# A nanobody against a prophage protein from Enterobacteriaceae

The surface this nanobody covers is formed by two helical stretches of an Enterobacteriaceae prophage protein and the loop between them. It mixes hydrophobic side chains with acidic and basic ones, and the nanobody meets it with CDR2, CDR3 and a few framework residues. Every structure and binding effect described here is computed, not measured.

Target sequence: MCNKTTPDAAAAALTTLMHALIDIECTAELAQGEEQKDRTQFALECIRYIATRSLNDAKNILVADCENGGGYA

Starting nanobody: QVQLVESGGGLVQAGGSLRLSCAASGATISLPIMTWFRQAPGKEREFVAAVLVAEDLTTYLPSVKGRFTISRDNAKNTVYLQMSSLKPEDTAVYYCGGSASVAGVLLDKPDYWGQGTQVTVSS

Modelled complex:
């Protein structure tokens, strides 16, 4: 199992997750005020997609760093 | 810069069909959400449909649900609005929109707009 992450890769993964959480938070707040049920359901489905994609993207950054760096402690 | 170009508008009889196209040109920016809006004379611009491109997740204005279908062609960077069972109240200028965020779509403020294409439905 990969035990070491460079500071640059950790920062990139964190930035990816923070951007996604900001979009999710804004979307959830707007969805609470949305009166059209179909648009509310679209927002909820998009939140799930953003969360899933951002977790995968962050994971891929960390996996790529481990494979390229080779510097496991 | 991103340019969105609509086409496919025109005059059609009530009950008829039209297919609108929206092609991105002039840039290669990724737009994860594509939208259609419409504006009838003297009215505010109204949301019609949106698609989250990566997942083909869609939402529609209730009055067009079941009659209109938003879709896309990944290879051509083009989004379509298939309009069926058209009614005179569907008469409007139709605008394509593109947005980097879902929040922008919910605010009815996509980041990019096309110039619009006229759809006229006669009875």
């Amino acid at each position: 199992m990969c035990n070491k992450t460079t500071p640059d890769a950790a920062a990139a993964a964190l930035t990816t997750l923070m951007h996604a959480l900001i979009d999710i938070e804004c979307t959830a707040e707007l969805a609470q005020g949305e009166e059209q049920k179909d648009r509310t359901q679209f927002a909820l489905e998009c939140i799930r997609y953003i969360a899933t994609r951002s977790l995968n993207d962050a994971k891929n950054i960390l996996v790529a760093d481990c494979e390229n760096g080779g510097g496991y402690a | 810069q991103v340019q969105l170009v609509e086409s496919g508008g025109g005059l059609v009889q009530a009950g008829g069909s039209l297919r609108l196209s929206c092609a991105a040109s002039g840039a290669t920016i990724s737009l994860p959400i594509m939208t259609w809006f419409r504006q009838a004379p003297g009215k505010e611009r109204e949301f019609v449909a949106a698609v989250l491109v990566a997942e083909d997740l869609t939402t529609y204005l209730p009055s067009v649900k079941g009659r209109f279908t938003i879709s896309r062609d990944n290879a051509k960077n083009t989004v379509y609005l298939q309009m069926s069972s058209l009614k005179p109240e569907d008469t409007a200028v139709y605008y394509c929109g593109g947005s980097a965020s879902v929040a922008g779509v919910l605010l009815d403020k996509p980041d990019y707009w096309g110039q619009g294409t006229q759809v006229t439905v006669s009875s």

Residues are numbered sequentially along each chain, not by an antibody scheme. Each mutant carries one replacement in the nanobody and is compared with the working design, the best so far.

## CDR3 beside the target's Cys26

The first mutant changes Ala103 to Tyr, where the alanine rests against the target's Cys26. The replacement is predicted to be damaging. Tyrosine reaches Asp23, Cys26 and Thr27 of the target and makes a backbone hydrogen bond to Thr27. These added contacts do not explain the loss, although a bulky ring may be awkward so close to the helix.

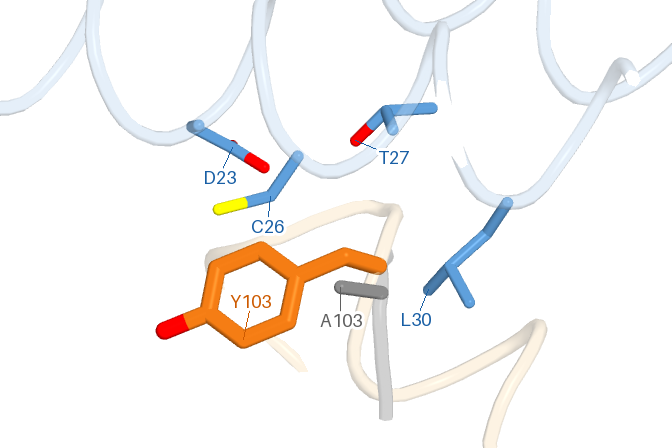
Ala103 to Tyr near the target's Asp23, Cys26, Thr27 and Leu30, with the old side chain gray, the new one orange and target residues blue. These views use one predicted model apiece and draw its polar contacts as dashes; some don't hold up in repeat predictions, and the text doesn't count them.

Ala103 to Leu puts a branched aliphatic group in place of the same methyl beside Cys26. This is expected to reduce affinity, and the mutant cannot be placed reliably on the target. Together, the two results suggest that the position favors a small side chain, so alanine stays.

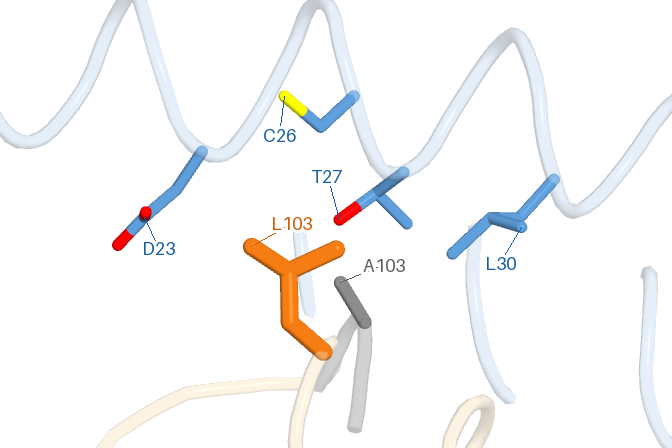
Ala103 to Leu, with the target's Asp23, Cys26, Thr27 and Leu30.

## CDR2 over the target's Phe42

Ala50 lies against the ring of the target's Phe42. Changing Ala50 to Met is predicted to be damaging, and the mutant is set aside. Methionine touches Arg39 as well as Phe42, but may crowd a space that alanine already fills adequately.

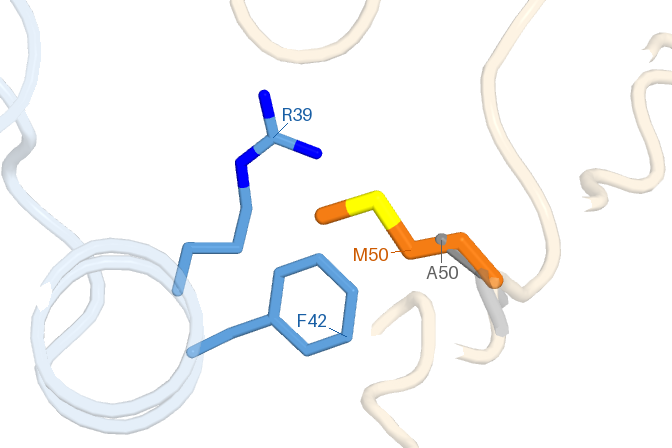
Ala50 to Met, beside the target's Arg39 and Phe42.

Thr59 hydrogen-bonds to the backbone of the target's Asp38 and contacts both that residue and Phe42. With Thr59 to Gln, predicted affinity falls, so threonine remains. The modelled complex is too uncertain to assign contacts. Glutamine can also form hydrogen bonds, but its greater length may put the polar group out of position.

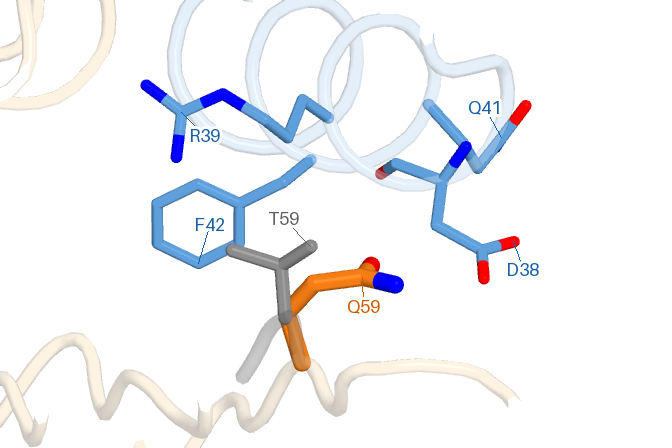
Thr59 to Gln, with the target's Asp38, Arg39, Gln41 and Phe42.

## CDR3 between the target's Asp23 and Arg39

Leu106 touches the target's Leu30, and its backbone hydrogen-bonds to Arg39. Leu106 to Met is predicted to be advantageous and enters the working design. Methionine preserves both interactions while also lying against Arg39 and Ala43. Its flexible, unbranched chain probably fits between the two helical stretches better than the forked end of leucine.

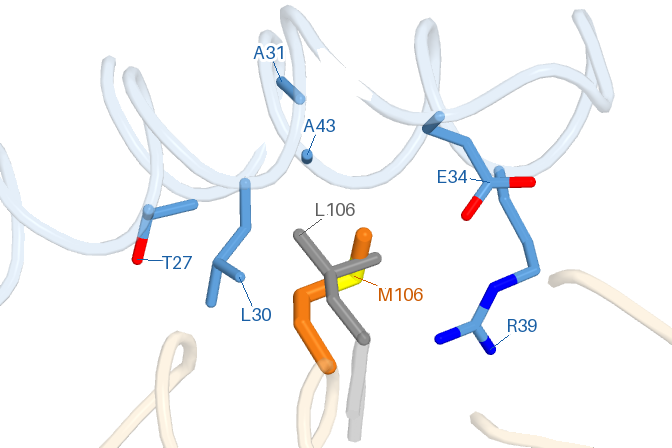
Leu106 to Met, among the target's Thr27, Leu30, Ala31, Glu34, Arg39 and Ala43.

The next replacement is Asp108 to Phe. The aspartate forms a salt bridge with the target's Arg39 in the starting model, though it only grazes that residue in the current one. A large loss of affinity is predicted, and the mutant is dropped. No dependable binding arrangement emerges, but exchanging a carboxylate for a bulky ring plausibly removes an attraction to the arginine and crowds the loop.

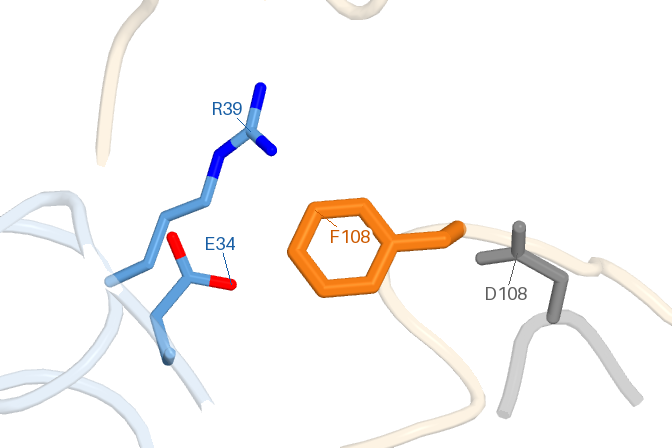
Asp108 to Phe, near the target's Glu34 and Arg39.

In the working design, Ser101 hydrogen-bonds to the target's Asp23. Ser101 to Tyr is predicted to be severely damaging and is not kept. The mutant's position on the target is unresolved. Tyrosine retains a hydroxyl but carries it much farther from the backbone, so size is a possible cause.

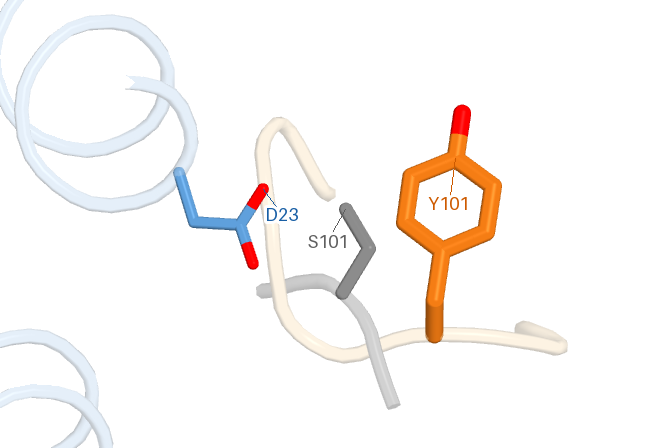
Ser101 to Tyr, with the target's Asp23.

## CDR2 along the target helix from Asp38 to Tyr49

Thr58 makes only glancing contact with the target's Phe42. Thr58 to Val, which exchanges a hydroxyl for a methyl, is predicted to be tolerated, with no clear gain, and the working design keeps threonine. Valine just brushes Asp38 and Phe42, suggesting that this side chain contributes little to the interface.

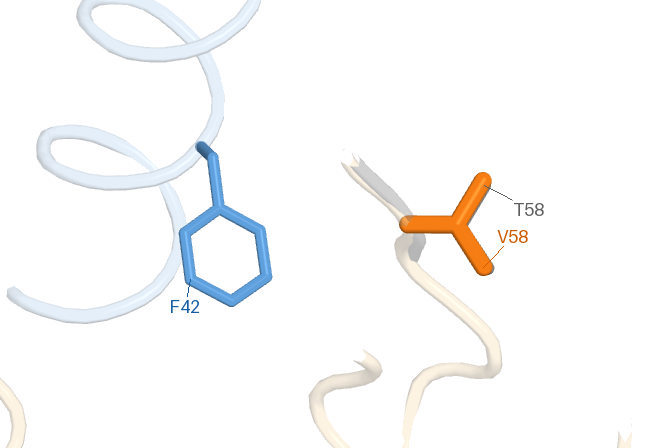
Thr58 to Val, near the target's Phe42.

Leu57 to Ile moves the branch point of a side chain that lies against the target's Phe42 and Glu45. It is expected to enhance affinity and is carried forward. In this model isoleucine keeps only the Glu45 contact, so added packing does not account for the gain. Branching nearer the backbone may help steady CDR2.

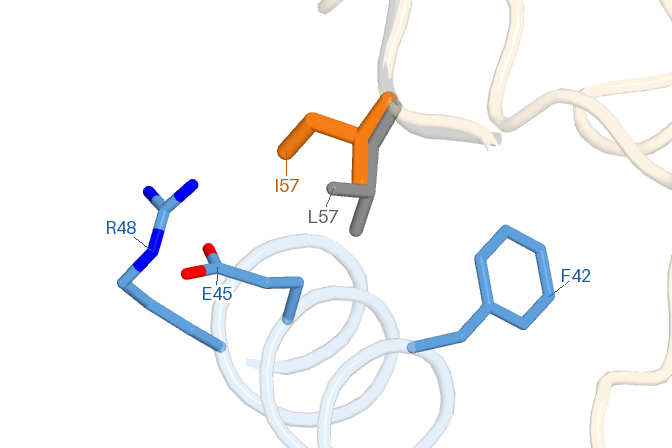
Leu57 to Ile, with the target's Phe42, Glu45 and Arg48.

Glu55 now forms a salt bridge with the target's Arg48, and Glu55 to Arg reverses its charge. Predicted affinity is essentially unchanged, so glutamate stays. Arginine gives up the bridge and lies against Tyr49 instead. Either the new contact compensates or the bridge is worth little.

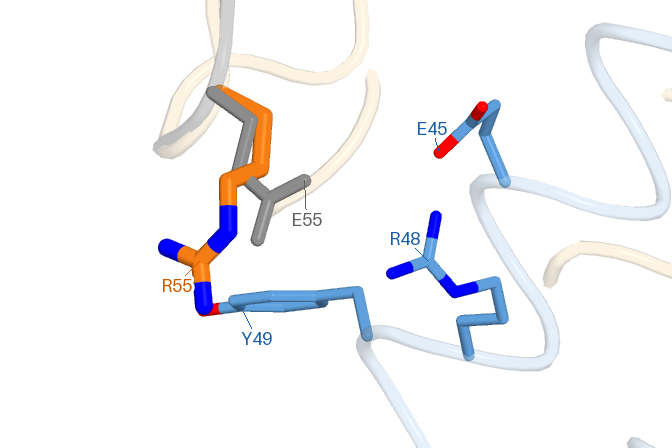
Glu55 to Arg, with the target's Glu45, Arg48 and Tyr49.

## Both loops around the target's Leu30, Asp38 and Arg39

Leu107 to Ala shortens a CDR3 side chain that rests on the target's Leu30. The replacement is predicted to be advantageous, and it joins Met106 and Ile57 in the working design. Alanine scarcely reaches Leu30. Elsewhere, the nanobody's Phe47 gains contact with Arg39, while its Leu52 leaves Phe42 and its Ser101 loses the hydrogen bond to Asp23. Removing bulk may let the nanobody settle differently, though the contacts alone give no clear explanation.

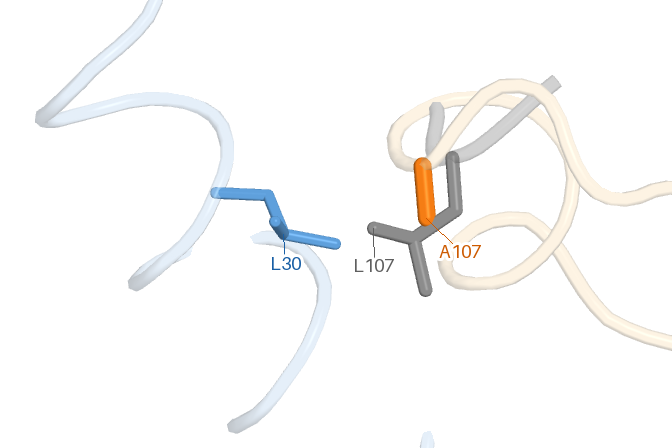
Leu107 to Ala, beside the target's Leu30.

Thr59 at this stage hydrogen-bonds to the target's Asp38 and touches Arg39 and Phe42. Thr59 to Lys is expected to reduce affinity sharply and is discarded. Lysine contacts all three residues but loses the hydrogen bond and brings a positive charge close to Arg39. Repulsion probably adds to the cost of a longer side chain, despite the acidic Asp38 nearby.

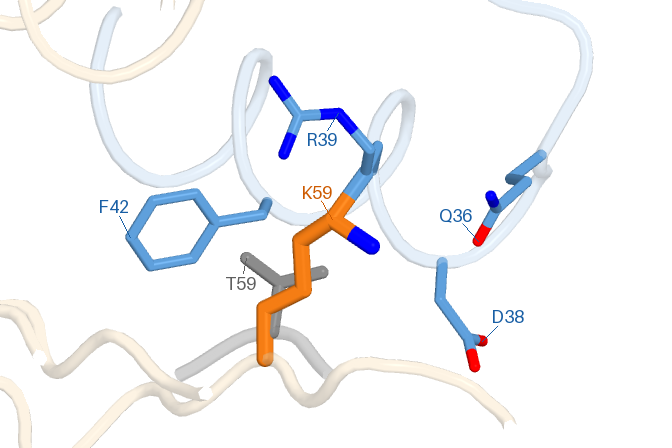
Thr59 to Lys, with the target's Gln36, Asp38, Arg39 and Phe42.

Ala107 to Pro alters the residue that now only skims the target's Leu30. The prediction is a severe loss of affinity, and alanine is retained. Proline grazes Arg39, and the nanobody's Leu52 and Val102 gain contacts with Phe42 and Tyr49, respectively. However, its Val102 and Ala103 lose their backbone hydrogen bonds to Asp23, and Val102 leaves Thr27. Proline's constrained backbone probably reshapes CDR3 and pulls these residues away from the helix.

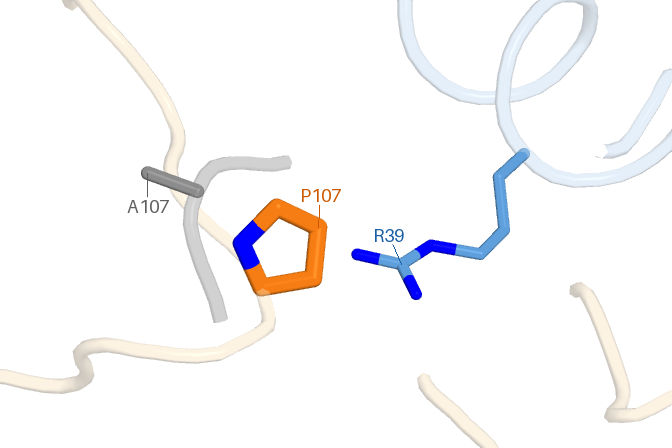
Ala107 to Pro near the target's Arg39, with the old binder superimposed on the new pose.

Thr59 to Tyr places an aromatic ring where threonine bonds to the target's Asp38 and touches Arg39 and Phe42. This is predicted to be damaging and is not adopted. Tyrosine contacts all three but hydrogen-bonds to Gln36 instead. The nanobody's Leu52 gains contact with Phe42 and its Val105 a backbone hydrogen bond to Arg39, while its Phe47 leaves Arg39 and its Met106 leaves Glu34. The ring appears to displace its neighbors without making up for the lost bond.

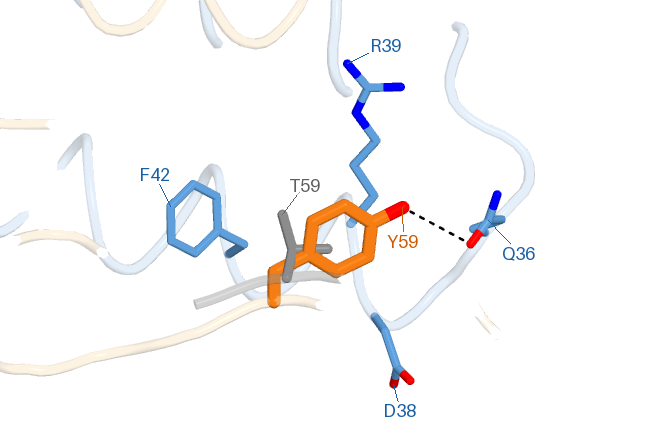
Thr59 to Tyr, with the target's Gln36, Asp38, Arg39 and Phe42.

In the current model, Asp108 again forms a salt bridge with the target's Arg39. Asp108 to Gly is expected to reduce affinity, so aspartate stays. Glycine has no lasting contact with the target. Since both glycine and phenylalanine fare worse here, the negative charge is probably useful, although glycine may also loosen the loop.

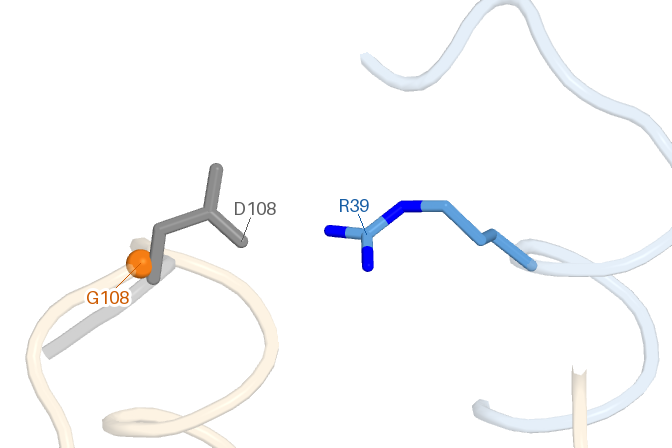
Asp108 to Gly, with the target's Arg39.

Thr59 to Ile keeps threonine's branching but removes the hydroxyl from a residue that bonds to the target's Asp38 and touches Arg39 and Phe42. Predicted affinity declines, and threonine is kept. Isoleucine touches all three without a hydrogen bond, and the nanobody's Phe47, Ala50 and Met106 lose contact with Arg39, Phe42 and Glu34, respectively. Every substitute tried here is larger than threonine, so both compactness and hydroxyl placement may matter.

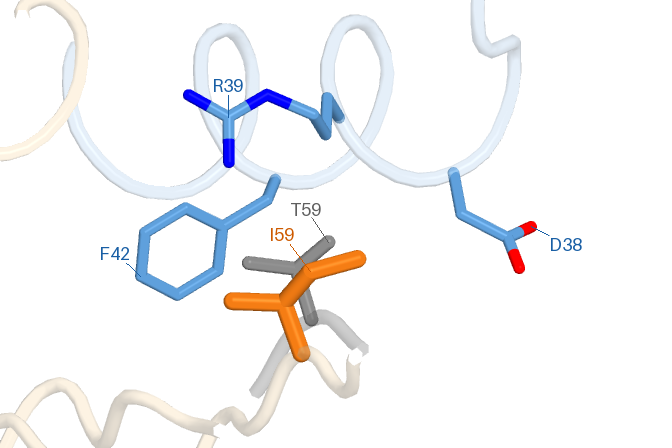
Thr59 to Ile, with the target's Asp38, Arg39 and Phe42.

## The resulting complex

The best design combines Leu57 to Ile, Leu106 to Met and Leu107 to Ala. It is predicted to bind far better than the starting nanobody, and its interface is modelled with moderate confidence.

Final nanobody: QVQLVESGGGLVQAGGSLRLSCAASGATISLPIMTWFRQAPGKEREFVAAVLVAEDITTYLPSVKGRFTISRDNAKNTVYLQMSSLKPEDTAVYYCGGSASVAGVMADKPDYWGQGTQVTVSS

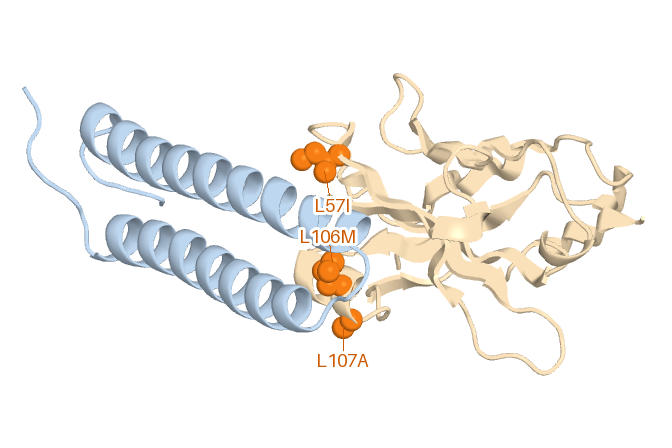
The whole final complex, with the target pale blue, the nanobody pale orange and the side chains that differ from the start as orange spheres.

## What this target wants from a binder

Along the target's first helical stretch, the predictions favor a closely fitted CDR3. The nanobody's Val102 and Ala103 make backbone hydrogen bonds to Asp23, and Val102 supplies hydrophobic contact with Thr27, Cys46 and Ile50. Small side chains are preferred at nanobody positions 101, 103 and 107. At 106, flexible methionine spans the target's Leu30, Glu34, Arg39 and Ala43.

Around the target's Asp38 and Arg39, the predictions favor compact, hydrogen-bonding Thr59 and acidic Asp108. The framework's Phe47 touches Arg39 and its Lys65 pairs with Asp38, though neither was varied. Farther along that helix, CDR2 covers Phe42, Glu45, Cys46 and Tyr49 with small or aliphatic side chains, including Ala50, Leu52 and Ile57. Nanobody positions 55 and 58 tolerate the alternatives tried.

The changes to avoid in the nanobody, on these predictions, are added bulk at 50, 59, 101 or 103, proline at 107, loss of the acid at 108, and a positive charge at 59 beside the target's Arg39. Extra contacts alone are a poor guide to predicted affinity on this surface.